# Designing a minibinder against RelE

The target is RelE, the toxin of a bacterial addiction module. Its site combines a strand near the N-terminus with the faces of neighbouring helices.

Target sequence: MNLKIVVRKQAEADIAAAAIWYDQQNPGLGTEYLRAVDVCIASIARNPAMYATVYRTVKRALLRRFPYGIFYIITNENIVIIACLHGKQNPNRIKSRS

The starting binder has 64 residues, with a loop joining two helices: QKYSLSEAIYMYKEYKKLLERLLKRREEKEKKGEEVDSEESLEIVRARLRVYYFEEMIKKEESQ

Predicted starting complex, target first:
Amino acid sequence: MNLKIVVRKQAEADIAAAAIWYDQQNPGLGTEYLRAVDVCIASIARNPAMYATVYRTVKRALLRRFPYGIFYIITNENIVIIACLHGKQNPNRIKSRS
Amino acid sequence: QKYSLSEAIYMYKEYKKLLERLLKRREEKEKKGEEVDSEESLEIVRARLRVYYFEEMIKKEESQ
């Protein structure tokens, strides 16, 4: 039985902000970024335990083509996406989200 | 392919309406203690991106 994937508001805001930022750089690039996010979330859904733990129970799955990671936790009921952050951002931001 | 200013304003208003409906639906789920799934969440993000796109198009046309 596959766990349901839910997205916290802060993670949704992360995804939206990056998409808008990419579209500011080059129209259409935000759409490409969102495609990469969609593929990454689908991969998490198929194999939620596959990705490395980076802080306590928080796991990180990297996007293709974009230097962003999707951060999530696995609960008894679902997979919870807690952040989507640039690969070079301070890991302390995950501590506040977890 | 290209939008006139009036078409861009129309599309902006339509995506704003869509975004408001999606945000209202999320609010109703939150009142019930429910979280939105990734599909619904990405639908919201895509709507925000489209609102941004047409808003910027309008700004560029008005600055000409």

Every structure and outcome here is a computational prediction, and none comes from an assay. Each variant is built on the template, the best design so far, and compared with it. Substitutions always refer to the binder.

## 1. V36I, S41G, V45A

Problem: Can we order V36I, S41G and V45A without worrying about losing binding?

Solution: Yes, predicted binding holds steady, and the template stays. Loop residue 36 keeps its backbone hydrogen bond to target V7. In the second helix, G41 gives up packing on target V7 and a hydrogen bond to E12, while A45 keeps target A16 but loses I15 and L34. New contacts, including a salt bridge from binder R48 to target E12, may compensate.

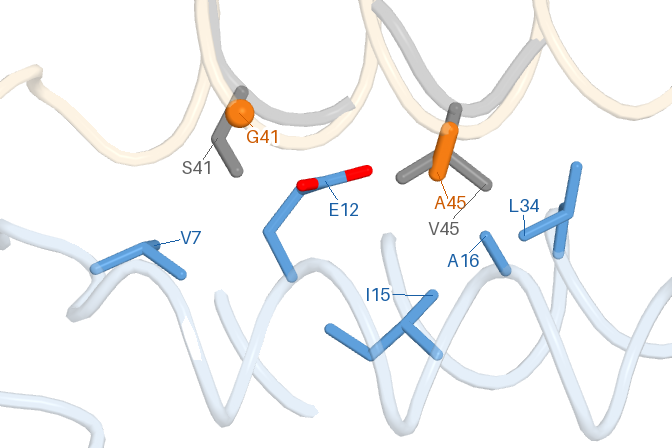
V45A and S41G beside target V7, E12, I15, A16 and L34, with old side chains gray, new ones orange and target residues blue. Each close-up shows one of several predicted models, with close polar atoms joined by dashes; the discussion ignores those that don't recur across predictions.

## 2. E35D, S38R, R48A, L49I

Problem: Do E35D, S38R, R48A and L49I make the binder less effective?

Solution: Yes, far less effective in the prediction. Binder R38 gains a salt bridge to target D38, but binder L42 stops packing there. I49 trades target I20, D23 and G30 for A19 and L34. D35 keeps its contact, and R48 had little to lose. Disturbed helix packing may outweigh the new charge pair.

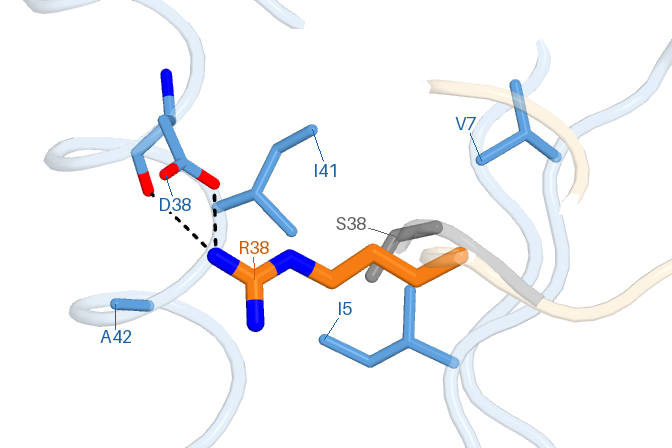
S38R beside target I5, D38 and I41.

## 3. E30D, S38A, S41A, Y52W

Problem: Are E30D, S38A, S41A and Y52W worth making?

Solution: Probably, yes. A gain in binding is predicted, and this variant becomes the template. The alanines keep the packing on target I5, V7 and I41, where small nonpolar groups plausibly suit the hydrophobic surface. The larger W52 ring adds target D23 to I20 and Q24, and binder R26 gains a hydrogen bond to the target V7 backbone. The salt bridge from position 30 and the hydrogen bond from 41 are lost. No single substitution can take the credit.

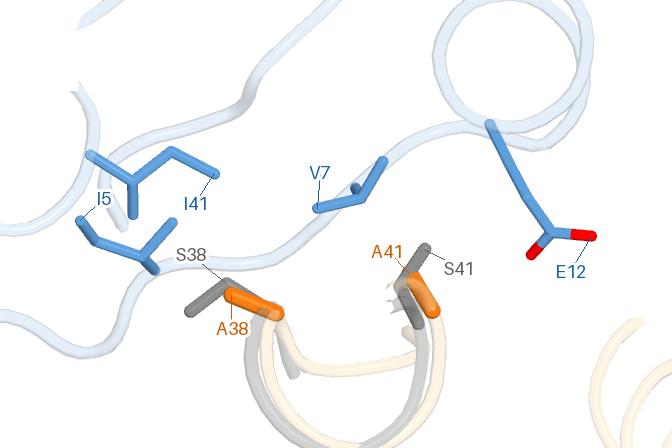
S38A and S41A beside target I5, V7, E12 and I41.

## 4. V36S, I44M, V45A, E62L

Problem: Do V36S, I44M, V45A and E62L make the association less stable?

Solution: No, computed stability is about the same, so the template stays. S36 adds a hydrogen bond to target E12, M44 packs on E12 as isoleucine did, and L62 makes no lasting contact. A45 loses target I15, and binder R26 and A38 lose hydrogen bonds to the target backbone. Gains and losses seem to balance.

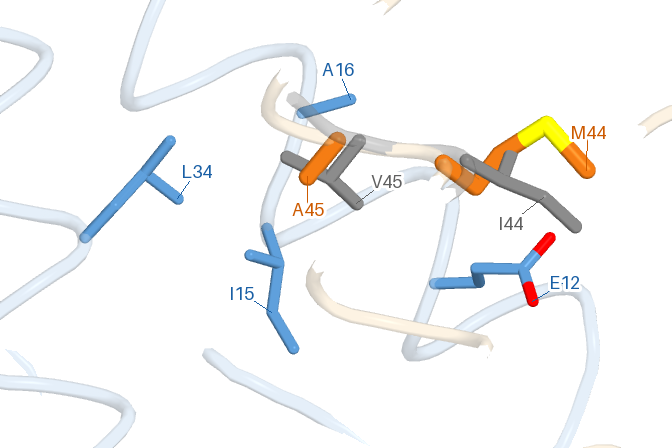
V45A and I44M beside target E12, I15, A16 and L34.

## 5. E35M, V36L, A38M, W52Y

Problem: Are E35M, V36L, A38M and W52Y an upgrade over the template?

Solution: No, they are a predicted downgrade. M35 reaches target R8 and V80, M38 adds target V7, and L36 keeps its backbone bond. However, Y52 loses target D23, and binder R26 loses its bond to V7. The smaller ring or the added bulk at 38 could be responsible.

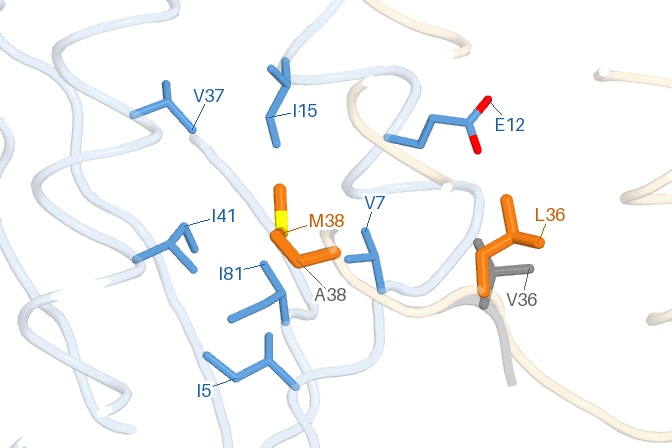
A38M and V36L beside target I5, V7, E12 and I41.

## 6. R26Q, V36P, A41F, V45T

Problem: How would R26Q, V36P, A41F and V45T change the interaction?

Solution: They are predicted to weaken it greatly. Proline has no amide hydrogen, and P36 loses the backbone bond to target V7. Bulky F41 leaves V7 for target E12 and I15, the more polar T45 keeps only target L34, and Q26 disengages. Both the strand pairing and the helix packing suffer.

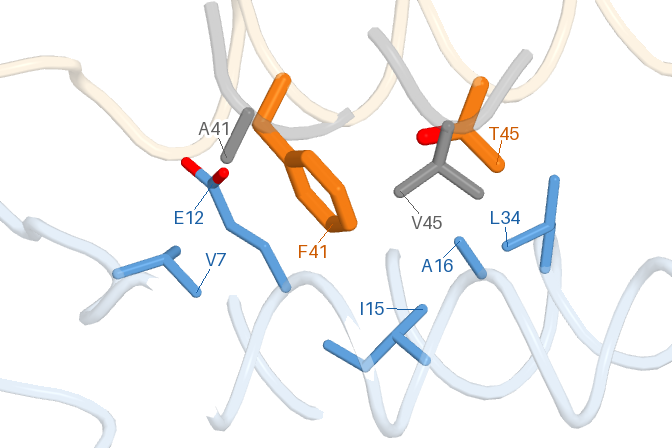
V45T and A41F beside target V7, E12, I15, A16 and L34.

## 7. I44K, V45F, L49M

Problem: Can we order I44K, V45F and L49M without risking binding?

Solution: No, binding is expected to drop. The binder adopts a different pose, with F45 on target V7, I15, V37 and I41, and M49 moved to target I15 and A16. K44 leaves target E12 despite their opposite charges. Perhaps phenylalanine cannot fit where valine sat.

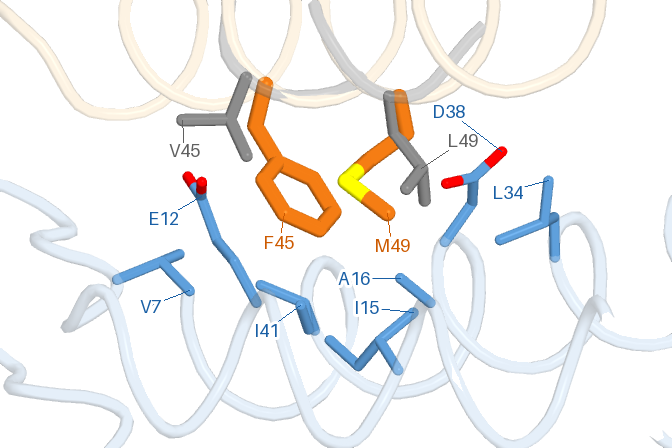
V45F and L49M near target V7, I15, A16 and I41, with the old binder laid onto the new pose.

## 8. R26L, E35D, V45D

Problem: Do R26L, E35D and V45D leave the binder less effective?

Solution: Yes, predicted binding falls sharply. No reliable pose emerges, so we can reason only from the template. There, V45 lies against target I15, A16 and L34, a costly place to bury a carboxylate. L26 also removes the charge that paired with target E12.

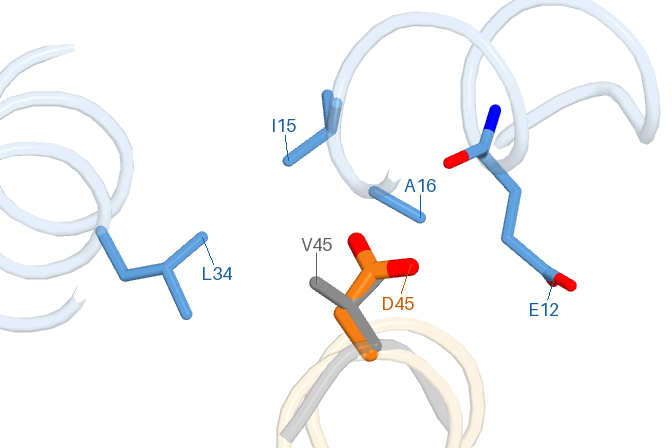
V45D near target E12, I15, A16 and L34, with the variant laid onto the template's pose.

## 9. R26L, D30P, E35I, V45Q

Problem: Is it worth trying R26L, D30P, E35I and V45Q?

Solution: Probably not, as a large loss of binding is predicted. The binder cannot be placed with confidence. Glutamine would bring a polar amide into the hydrophobic patch around position 45, and proline may distort the first helix. R26L recurs from the previous variant, so its share is unresolved.

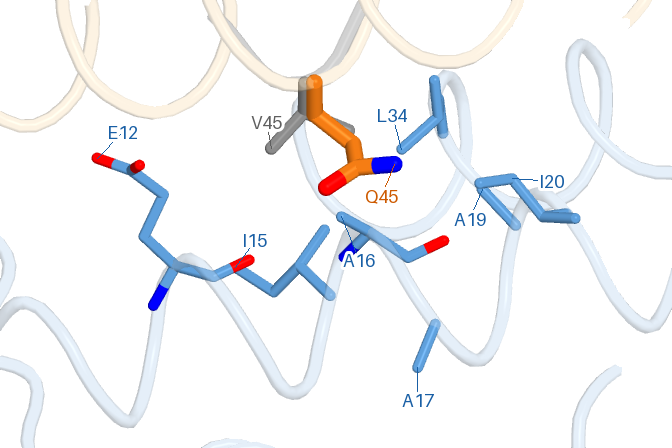
V45Q near target I15, A16 and L34, with the variant laid onto the template's pose.

## 10. R26K, E35L, R46K

Problem: Do R26K, E35L and R46K destabilize the association?

Solution: No, modelled stability barely changes, and the template stays. K26 retains the salt bridge to target E12 but loses arginine's other contacts. L35 packs on target R8 as well as V6, and K46 only grazes target L34. Lysine appears adequate at both positions.

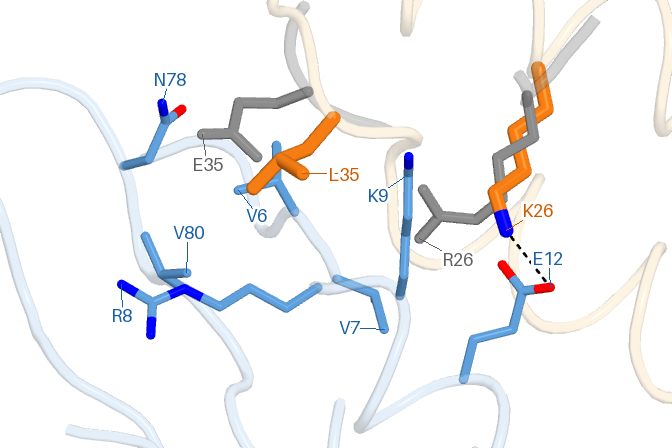
R26K and E35L beside target V6, V7, R8, K9 and E12.

## 11. D30N, A38L, R46V, Y53E

Problem: Do D30N, A38L, R46V and Y53E upgrade the template?

Solution: No, the prediction is a downgrade. E53 brings a negative charge close to target D23, a likely source of repulsion. N30 and V46 replace residues that made only light contact. L38 adds bulk without new partners, and binder L49 slips off target G30.

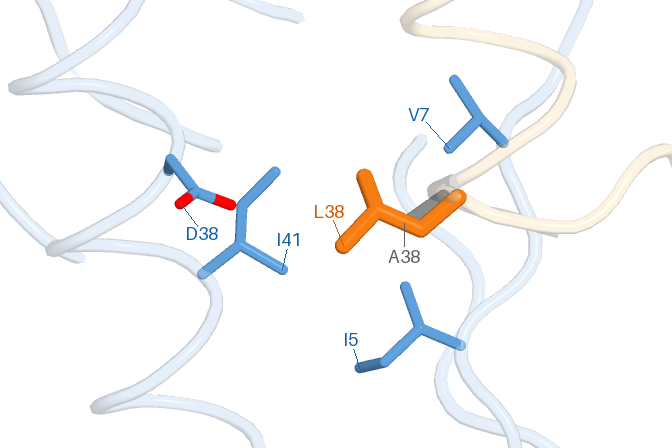
A38L beside target I5, V7, D38 and I41.

## 12. Y15N, V36A, L42M

Problem: What would Y15N, V36A and L42M do to the interaction?

Solution: They are predicted to strengthen it, and all three pass into the new template. L42 only skimmed the target, whereas the longer, flexible M42 packs on target I15, L34 and V37. A36 keeps the backbone bond, and binder position 15 makes no lasting contact before or after. Methionine is the likeliest contributor, though it is not tested alone.

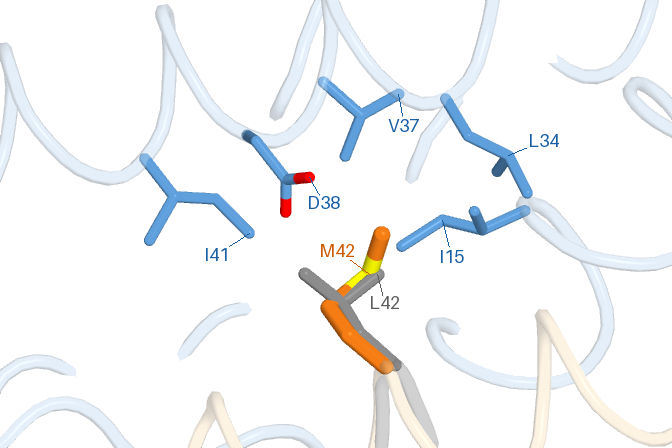
L42M beside target I15, L34, V37, D38 and I41.

## 13. R26P, A38I, R46Q, L49Q

Problem: Can we safely order R26P, A38I, R46Q and L49Q?

Solution: No, binding is expected to drop steeply, with no dependable pose. In the template, L49 covers target A19, I20, D23 and G30, and R46 now forms a salt bridge with target D38. Glutamines would sacrifice both the nonpolar packing and the charge pair. P26 may also bend its helix, and I38 may crowd the target strand.

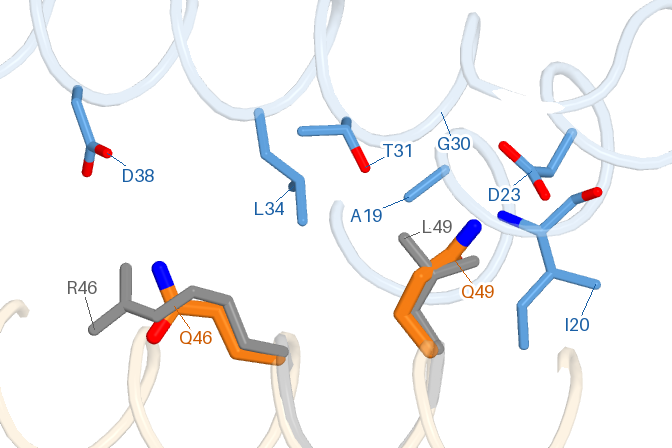
L49Q and R46Q near target A19, I20, D23, G30 and D38, with the variant laid onto the template's pose.

## 14. A41K, M42S, R46Q

Problem: Do A41K, M42S and R46Q render the binder less effective?

Solution: Yes, much less effective by prediction, and its placement is uncertain. Serine is probably too short and polar to fill methionine's hydrophobic niche. K41 would put a long, charged chain where alanine meets target V7, and Q46 cannot form the salt bridge.

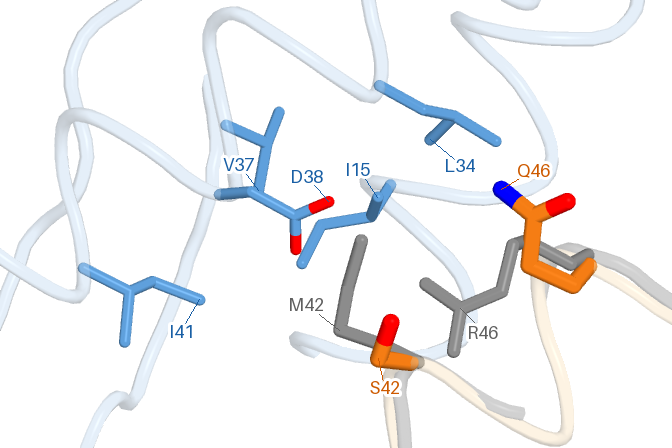
M42S and R46Q near target I15, L34, V37 and D38, with the variant laid onto the template's pose.

## 15. R26K, A36F, D37G, L49F

Problem: Are R26K, A36F, D37G and L49F worth it?

Solution: Probably not, since predicted binding falls a long way. F36 loses the backbone bond to target V7, and G37 may loosen the loop. F49 adds target L34, but binder M42 and V45 both lose it, suggesting that the ring displaces them. K26 keeps its salt bridge and was tolerated earlier.

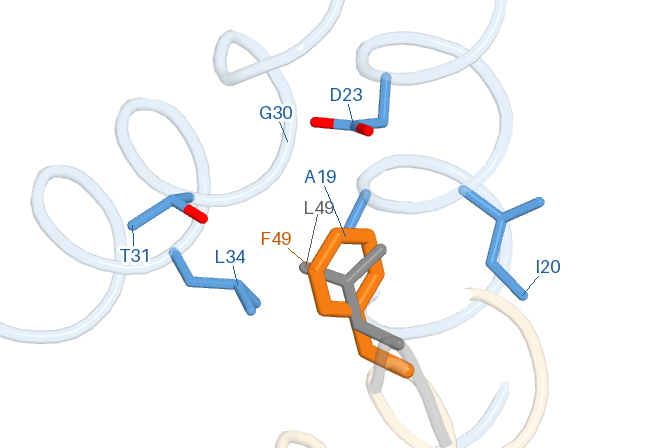
L49F beside target A19, I20, D23, G30 and L34.

## 16. R26Q, A36V, I44R, Y53F

Problem: Do R26Q, A36V, I44R and Y53F make the complex less stable?

Solution: Yes, it is modelled as less stable. Q26 loses target V7, K9 and E12, although R44 supplies another salt bridge to E12. V36 and F53 keep their predecessors' contacts. Binder E35 leaves target R8 and approaches the like-charged target E77. The contacts do not single out a cause.

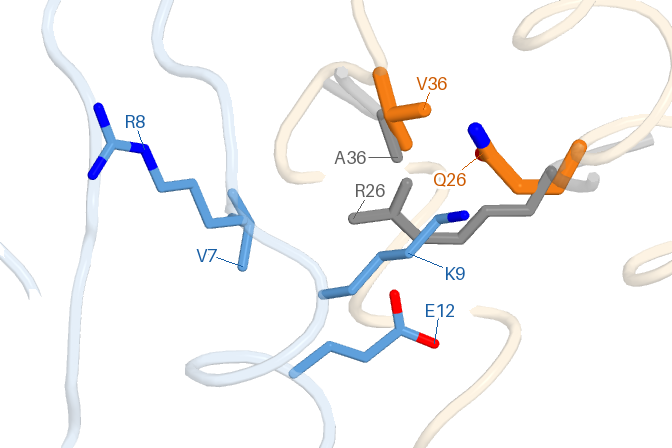
R26Q and A36V beside target V7, R8, K9 and E12.

## 17. R26A, D30S, A36S

Problem: Are R26A, D30S and A36S an upgrade for binding?

Solution: No, they are a predicted sideways move, and the template stays. A26 and S30 abandon the salt bridges to target E12 and K9, while S36 keeps the backbone bond to V7. These charge pairs therefore seem dispensable, perhaps because water competes for them. Losing R26's contacts is unlikely to explain the earlier setbacks alone.

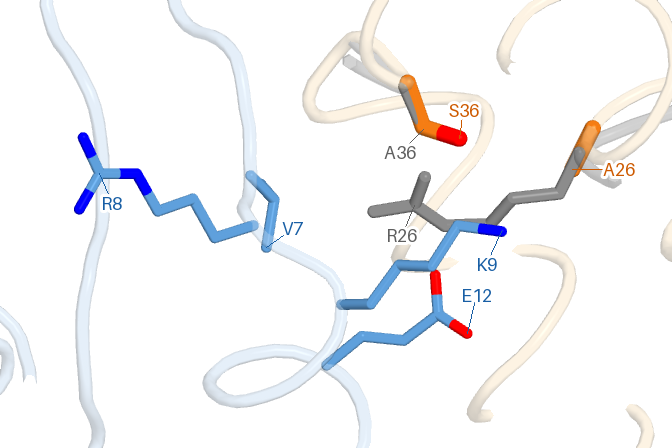
R26A and A36S beside target V7, R8, K9 and E12.

## What RelE wants from a binder

The best design is variant 12, which carries Y15N, E30D, V36A, S38A, S41A, L42M and Y52W. It is predicted to bind better than the starting binder, with a confidently modelled interface.

Final sequence: QKYSLSEAIYMYKENKKLLERLLKRREEKDKKGEEADAEEAMEIVRARLRVWYFEEMIKKEESQ

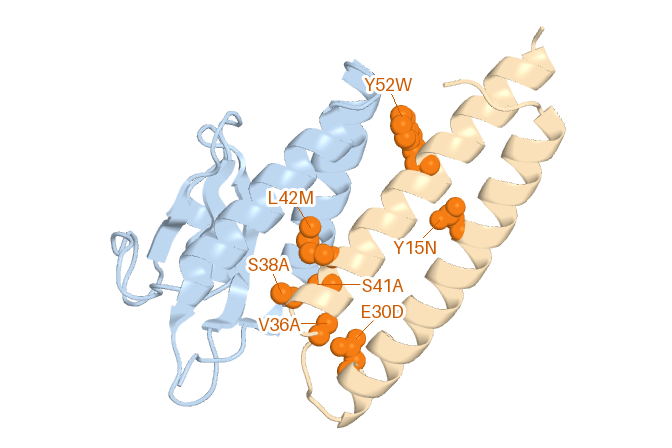
The final complex, with the target pale blue, the binder pale orange and side chains that differ from the start as orange spheres.

The predictions favor a loop paired with the target strand and a helix packed on the hydrophobic face beside it. Because substitutions came in groups, the preferences at each position are inferences.

At the strand, binder positions 36 and 38 make backbone hydrogen bonds to target V7 and I5. Position 36 accepts several small or aliphatic side chains, while 38 and 41 do best kept small, as with alanine.

Along the binder's second helix, the predictions favor methionine at 42 against target I15, L34 and V37, and valine or alanine at 45 against A16. They favor leucine at 49 and tryptophan at 52, both over target I20 and D23. A positive charge at 46, near target D38, is worth keeping, whereas the salt bridges from 26 and 30 appear optional.

The predictions argue against proline or phenylalanine at 36, bulk at 38, 41 and 45, polar side chains at 42, 45 and 49, and a negative charge next to target D23.